# Fitting an antibody to a bacterial FYVE-type domain

The target, a bacterial FYVE-type domain-containing protein, presents a site that mixes exposed hydrophobic side chains with charges of both signs, mostly on cysteine-rich loops. An antibody Fv has to cover the greasy patches without burying charged groups that lack partners. All structures and outcomes here are model predictions, and experiments might show something different.

Target sequence: MNENYKSQCMFCGAQVGEISQRTEELVNKIYYCSKCMKNYCDQCSYEEQRDGELVQLCLRCDSRLNKIDEL

Starting Fv: VH: QVQLVQSGAEVKKPGASVKVSCKASGYSFDKHLMNWVRQAPGQGLEWMGWIFARVTMTNYAQKVQGRVTMTADTSTSTAYMDLRSLRSDDTAVYYCARESRGDPDDDDYGRMVWGQGTTVTVSS VL: DIVMTQTPLSLSVTPGQPASISCKSSQSVVQFNGNDELYWYLQKPGQPPQLLIYEASNRASGVPDRFSGSGSGTDFTLKISRVEAEDVGIYYCMQDFLEPYTFGQGTKVEIK

Predicted complex (target, then binder):
Amino acid sequence: MNENYKSQCMFCGAQVGEISQRTEELVNKIYYCSKCMKNYCDQCSYEEQRDGELVQLCLRCDSRLNKIDEL
Amino acid sequence: QVQLVQSGAEVKKPGASVKVSCKASGYSFDKHLMNWVRQAPGQGLEWMGWIFARVTMTNYAQKVQGRVTMTADTSTSTAYMDLRSLRSDDTAVYYCARESRGDPDDDDYGRMVWGQGTTVTVSS
Amino acid sequence: DIVMTQTPLSLSVTPGQPASISCKSSQSVVQFNGNDELYWYLQKPGQPPQLLIYEASNRASGVPDRFSGSGSGTDFTLKISRVEAEDVGIYYCMQDFLEPYTFGQGTKVEIK
Repeated sequence: MNENYKSQCMFCGAQVGEISQRTEELVNKIYYCSKCMKNYCDQCSYEEQRDGELVQLCLRCDSRLNKIDEL
Repeated sequence: QVQLVQSGAEVKKPGASVKVSCKASGYSFDKHLMNWVRQAPGQGLEWMGWIFARVTMTNYAQKVQGRVTMTADTSTSTAYMDLRSLRSDDTAVYYCARESRGDPDDDDYGRMVWGQGTTVTVSS
Repeated sequence: DIVMTQTPLSLSVTPGQPASISCKSSQSVVQFNGNDELYWYLQKPGQPPQLLIYEASNRASGVPDRFSGSGSGTDFTLKISRVEAEDVGIYYCMQDFLEPYTFGQGTKVEIK
């Protein structure tokens, strides 16, 4: 059996389709921060306007996140 | 230099609330997670949660969820932890602890800076 | 919750001699990128905890090189190559891999 990692949020541990224990909301997306090399879900990251577009940001690095999984 | 200065000791009765403050200086307050950790007398450390002040995002340990509210005032760089419905087993020293940013190139990377602690005693 | 188990819980050391503390997690604390989310703290008498080691093996800034961390996955060790009087206190391991963040029970280090 392959033991490859599933994408989990580093803060709440949830995968796409699970309920975040932090917000009690469904996790729709998992993002990756290439600076700190960690995964964050849509419930454990935040959005901000940058150069006229809405971007998802890492709490720890203030860097743009890259979506790696979604419902 | 990073400093966290907490409010003074509190003595409370069961059922009351306590609000501990943590005034931060020496860093960008709204760019770091602020953790709260407590230590009962003669016991180990217990994480209570964090606040990210930039967007007022919080995360609470399940054990205290429903009784704790963490807030922050960015204009004064002060974090607050409000614990309600106090019980005798809430007697502890309460610490705020600023987490480093996630940038591995920072000198501060991986470093958590702790406040001096606030003793809260809950007795009948 | 991830349970962190330290051994020993108490250690009495002759100055200048080595000390070793074990921390075992109830499940792996390794990220998919190979980083262990494991930290070591020292709480000196009457003081708040201070960080010694982050991500299992990296010394925090200002921490003497007599402190070293090793291990991966579930089994971790803190070593002090030569214990000094200022190293007295309680040592904790902590994980931030999965919330709630949890600490070991602590290991009290004393000088004989």

Numbering runs sequentially along each chain. Antibody residues are marked VH or VL, and unmarked residues belong to the target. Each variant is compared with the parent, the best design so far.

## 1. VH T58D, VL V30W and VL Y101V

This variant ranks about level with the parent, which is kept. VH 58 hydrogen-bonds to target R22 through its backbone, which aspartate does as well as threonine. VL V30 only grazes Y5, and tryptophan finds no steady partner. Valine at VL 101 gives up the tyrosine's hydrogen bond to R60, with no evident net cost.

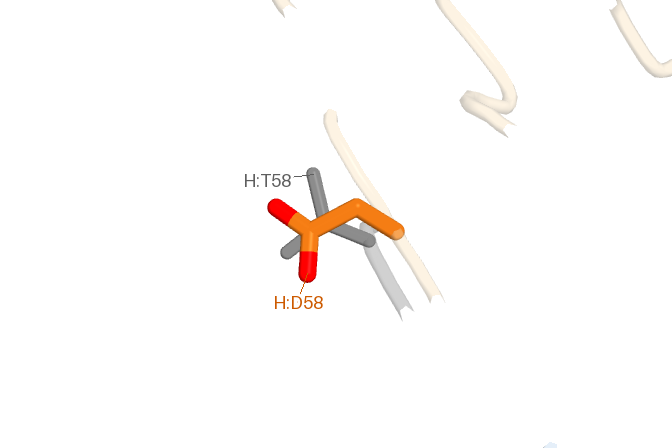
VH T58D, with the old side chain gray and the new one orange; target residues, blue in these close-ups, are too distant to appear here. In every panel, a dashed line is a polar contact in that particular model; some don't hold up in repeat predictions, and the text doesn't count them.

## 2. VH R101H, VH D103P and VL L98V

These mutations give a poorer predicted binder. In CDR-H3, histidine rests against R60 instead of hydrogen-bonding to the C61 backbone, and proline touches K35 but cannot replace the aspartate's salt bridge. The backbone hydrogen bond between VH G102 and R60 also disappears, as does the faint contact of VL 98 with M10 and G13. Trading polar bonds for simple packing probably accounts for the drop.

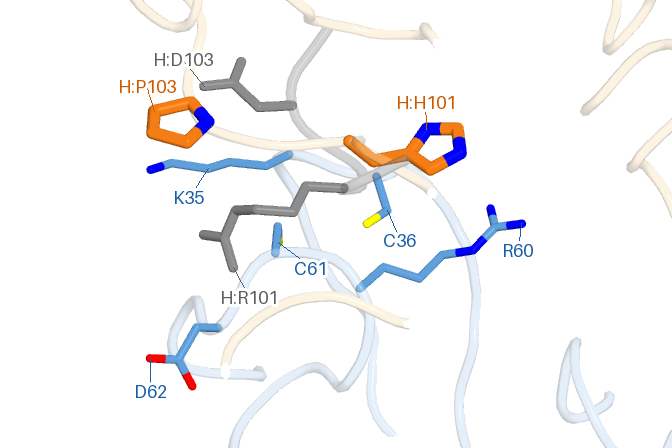
VH R101H and D103P with target K35, C36, R60, C61 and D62.

## 3. VH F52Y and VH D103T

The pair ranks lower than the parent. Tyrosine keeps the phenylalanine's packing on Y46 and L59 and adds a hydrogen bond to Y46. However, neutral threonine loses the salt bridge to K35, while VH W50 slips off L59 and VH M57 off C44. The new bond apparently cannot offset these losses.

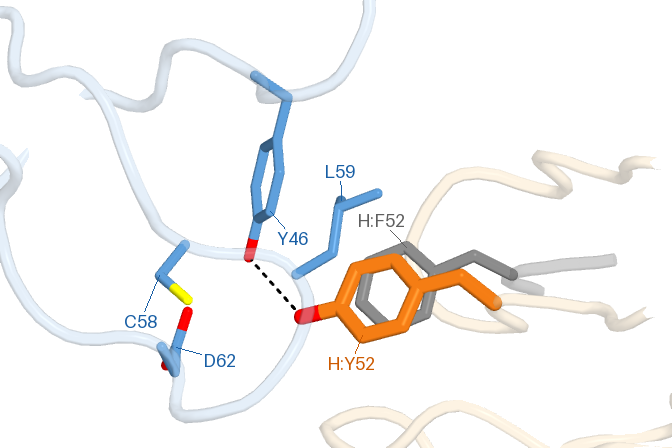
VH F52Y with target Y46, C58, L59 and D62.

## 4. VH F52M, VH G102F and VL L98F

This combination is expected to reduce affinity. Methionine holds L59 but loses Y46, as does VH R54. VH F102 packs against C36 and R60 without the glycine's backbone hydrogen bond, and VL F98 gains contact with M10. The weakened hold on Y46 may outweigh the added packing, though the three effects cannot be separated.

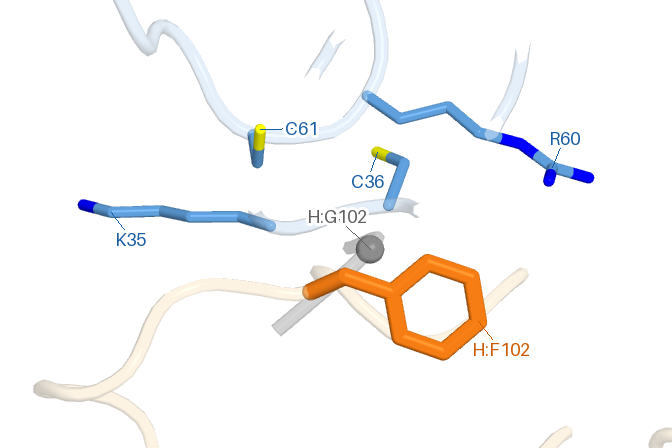
VH G102F with target K35, C36, R60 and C61.

## 5. VH L33A and VH T58V

By the score, this variant is inferior. Alanine is too short to reach F11 as leucine does, and the backbone bond from VH 58 to R22 is lost. The antibody shifts, with VH W50 leaving L59 and VH F52 leaving Y46 as both move onto R60. Removing hydrophobic bulk may have unseated these rings.

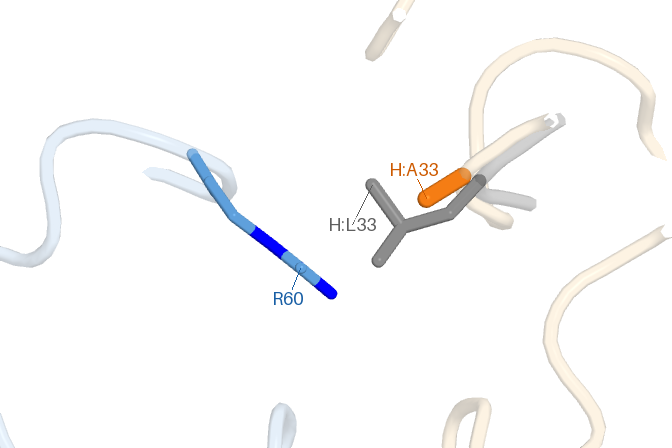
VH L33A near target R60, with the old binder laid onto the new pose.

## 6. VL E37I and VL L98F

The result is a better predicted binder and becomes the parent. Where leucine only brushes M10 and G13, phenylalanine packs on both. A flat ring suits a flexible methionine and the backbone that a glycine leaves exposed. Isoleucine gives up the glutamate's salt bridge to K38 and makes no steady contact, so that charge pair seems dispensable. The ring is a plausible source of the gain, but neither mutation is tested alone.

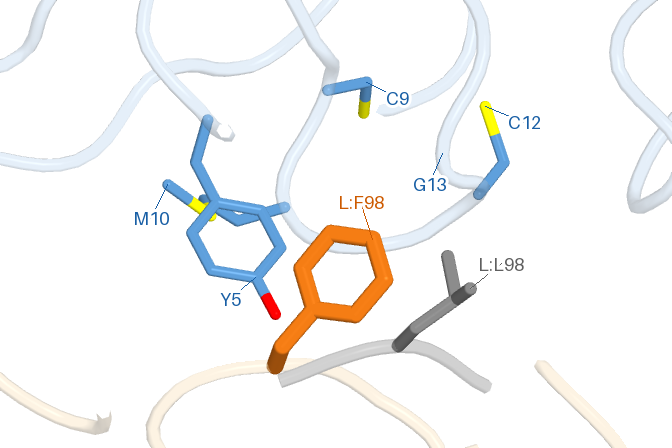
VL L98F with target Y5, C9, M10, C12 and G13.

## 7. VL F32S and VL F97Y

The ranking hardly moves, and the parent stays. Serine abandons the phenylalanine's contacts with M1, K6 and Y32, while tyrosine at VL 97 keeps M10 but loses Y5. Losing so much packing without a penalty suggests that these contacts contribute little in this parent.

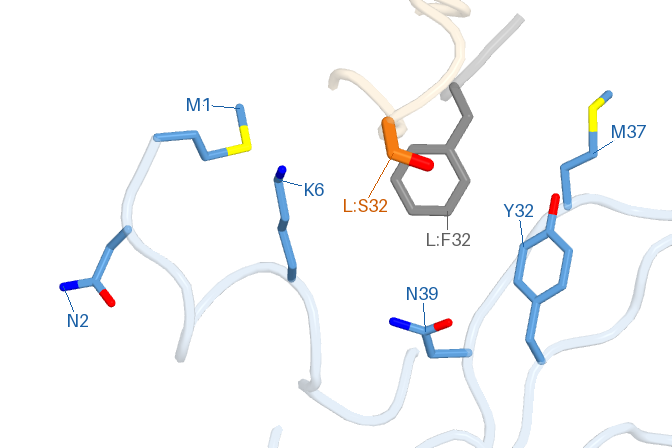
VL F32S with target M1, N2, K6, Y32, M37 and N39.

## 8. VH L33M, VH F52E and VH T58P

This variant ranks far lower, and its position on the target cannot be predicted reliably. In the parent, VH L33 and F52 together cover F11, Y46 and L59, and VH T58 bonds to R22. Glutamate would put a charge against that hydrophobic surface, and proline could distort the CDR-H2 backbone, but both explanations are conjecture.

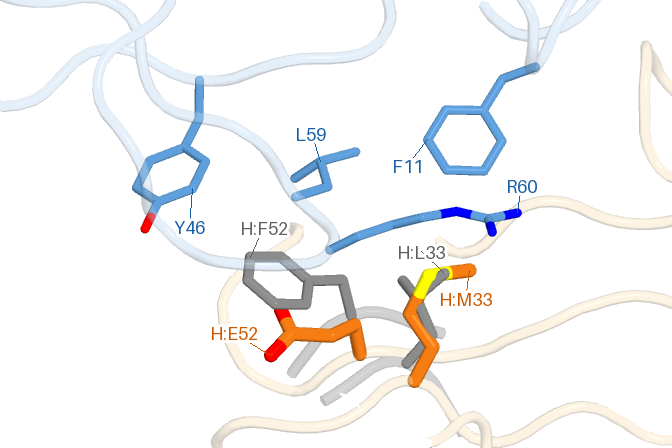
VH L33M and F52E with target F11, Y46, L59 and R60.

## 9. VH V55G and VH G102L

Affinity is expected to fall with this pair. Glycine removes most of the valine's contact with Y46. Leucine packs on C36 and R60, but the backbone bond at VH 102 goes, along with the bond from VH R101 to C61. Added bulk again seems a poor exchange for Y46 coverage and backbone pairing.

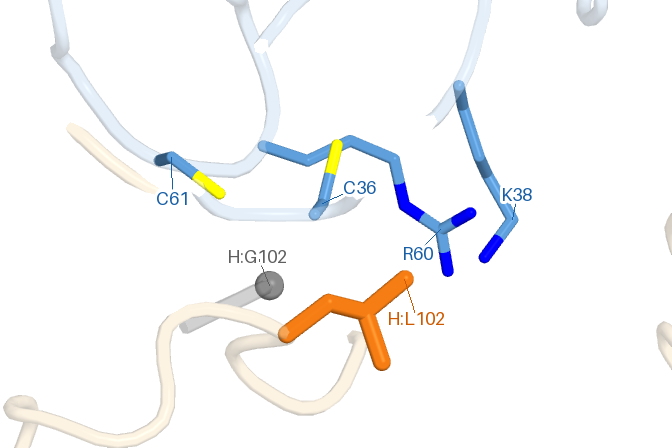
VH G102L with target C36, K38, R60 and C61.

## 10. VH K31L and VH W50M

Together these make a much poorer predicted binder. Leucine loses the lysine's salt bridge to D62 and scarcely reaches L59. Tryptophan spans F11 and L59, whereas the slimmer methionine covers only F11. VH M57 and N59 also settle on F11, apparently without making up for the lost ring and charge.

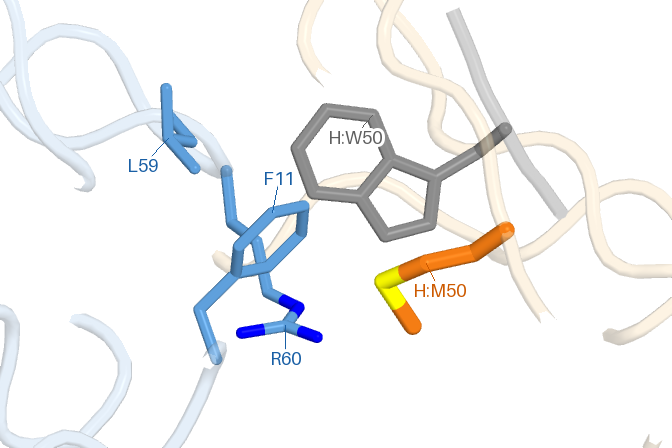
VH W50M with target F11, L59 and R60.

## 11. VH L33F, VH F52V and VL F97R

The variant is far inferior by the score. VH F33 keeps F11 and L59 and adds R60, but valine at VH 52 loses Y46 and nearly loses L59. VH W50 also leaves L59, and arginine at VL 97 gives up the packing on Y5 and M10. New salt bridges to D62 and K38 form elsewhere, yet seem unable to compensate for the disrupted hydrophobic cluster.

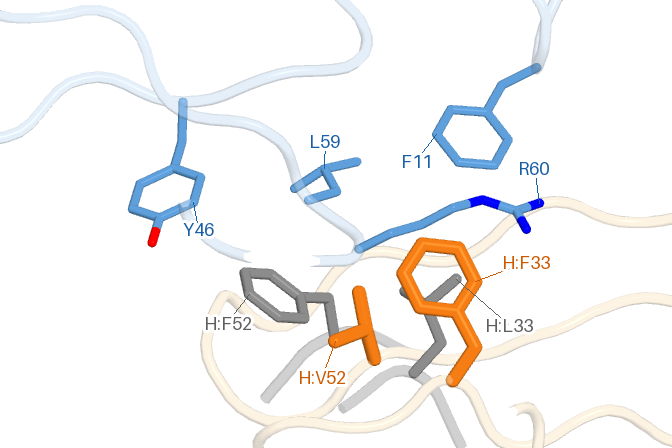
VH L33F and F52V with target F11, Y46, L59 and R60.

## 12. VH R54K, VH G102F and VL E99G

These mutations are expected to enhance affinity, and all three pass into the new parent. Lysine preserves the arginine's packing on Y46 and salt bridge to E48. VL G99 loses contact with F11 but keeps the backbone bond to M10. VH F102 packs on C36 and R60 and, unlike in variant 4, retains its backbone bond to R60. Gaining surface while keeping that bond is a likely advantage, although the credit cannot be assigned to one mutation.

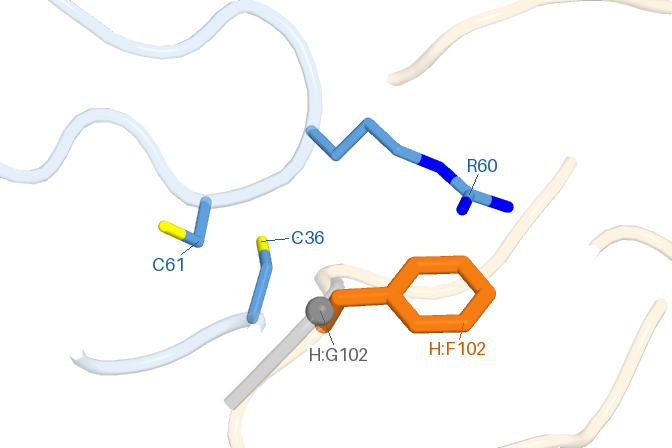
VH G102F with target C36, R60 and C61.

## 13. VL V30N, VL F32W and VL F97L

This set ranks lower. In the current parent, VL F97 packs on Y5 and K38 and bonds to K38 through its backbone. Leucine loses all of this and merely grazes M10. VL 30 still makes no steady contact, and the tryptophan's new packing on Y5 does not appear to replace the ring at VL 97.

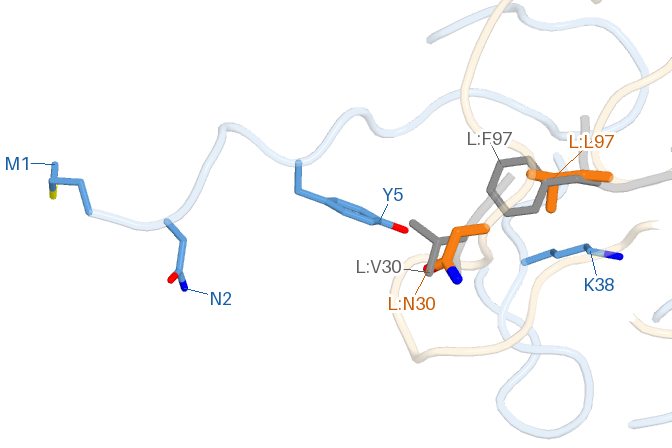
VL F97L and V30N with target M1, N2, Y5 and K38.

## 14. VL F32S and VL F97Y

On the current parent, this pair again leaves the ranking essentially unchanged and is not adopted. VL F32 has no steady contact to lose, and serine just brushes M37. Tyrosine keeps the packing on Y5 and K38, though not the backbone bond, suggesting that either aromatic ring serves.

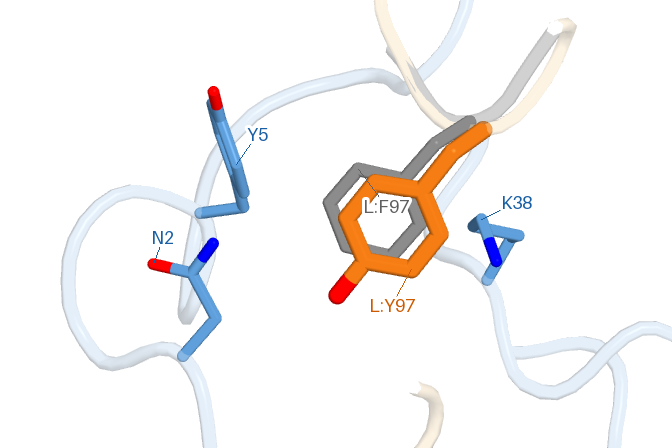
VL F97Y with target N2, Y5 and K38.

## 15. VL F32S and VL A60F

The variant is neither superior nor inferior by the score, so the parent stands. Serine now touches M1 and hydrogen-bonds to its backbone, but a chain terminus may be too mobile to offer much. VL 60, in CDR-L2, has no steady target contact as either alanine or phenylalanine.

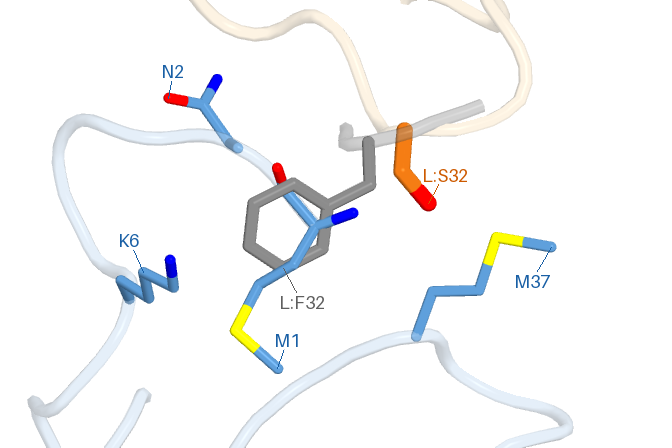
VL F32S with target M1, N2, K6 and M37.

## The resulting design

Variant 12 is the best overall, a far better predicted binder than the start, with a confidently modelled interface. It carries VH R54K and G102F, and VL E37I, L98F and E99G.

Final Fv: VH: QVQLVQSGAEVKKPGASVKVSCKASGYSFDKHLMNWVRQAPGQGLEWMGWIFAKVTMTNYAQKVQGRVTMTADTSTSTAYMDLRSLRSDDTAVYYCARESRFDPDDDDYGRMVWGQGTTVTVSS VL: DIVMTQTPLSLSVTPGQPASISCKSSQSVVQFNGNDILYWYLQKPGQPPQLLIYEASNRASGVPDRFSGSGSGTDFTLKISRVEAEDVGIYYCMQDFFGPYTFGQGTKVEIK

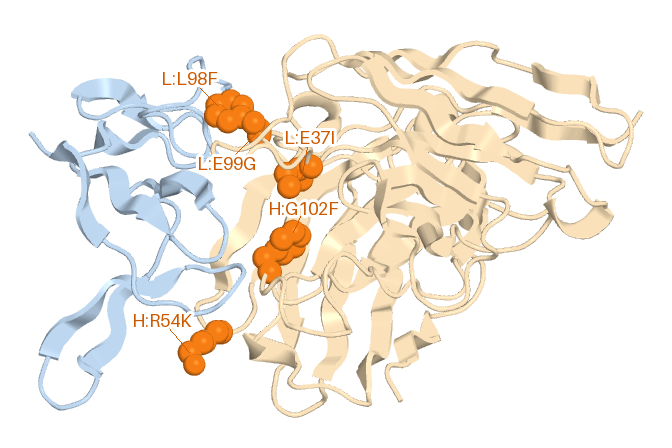
The final complex, with the target pale blue, the antibody pale orange and the changed side chains shown as orange spheres.

## What this target wants

The predictions favor a hydrophobic center over target F11, Y46 and L59, built from aromatic VH W50 and F52 and aliphatic VH V55 and M57, with leucine kept at VH 33. Around it they favor complementary charges: a basic side chain at VH 54 for E48, and acids at VH 103 for K35 and at VH 99 and VL 96 for R60.

Backbone hydrogen bonds also feature, linking VH 58 to R22, VH R101 to C61, VH 102 to R60 and VL 99 to M10. Phenylalanine suits VH 102 when that bond survives. In CDR-L3, the favored side chains are aromatic, with VL 97 against Y5 and K38, and VL 98 over M10 and G13.

Because mutations come in groups, individual effects remain inferences. Still, the predictions argue against shrinking or charging the hydrophobic center, uncovering Y46, or removing the acid that faces K35. They show little to gain at VL 30, 32 or 60.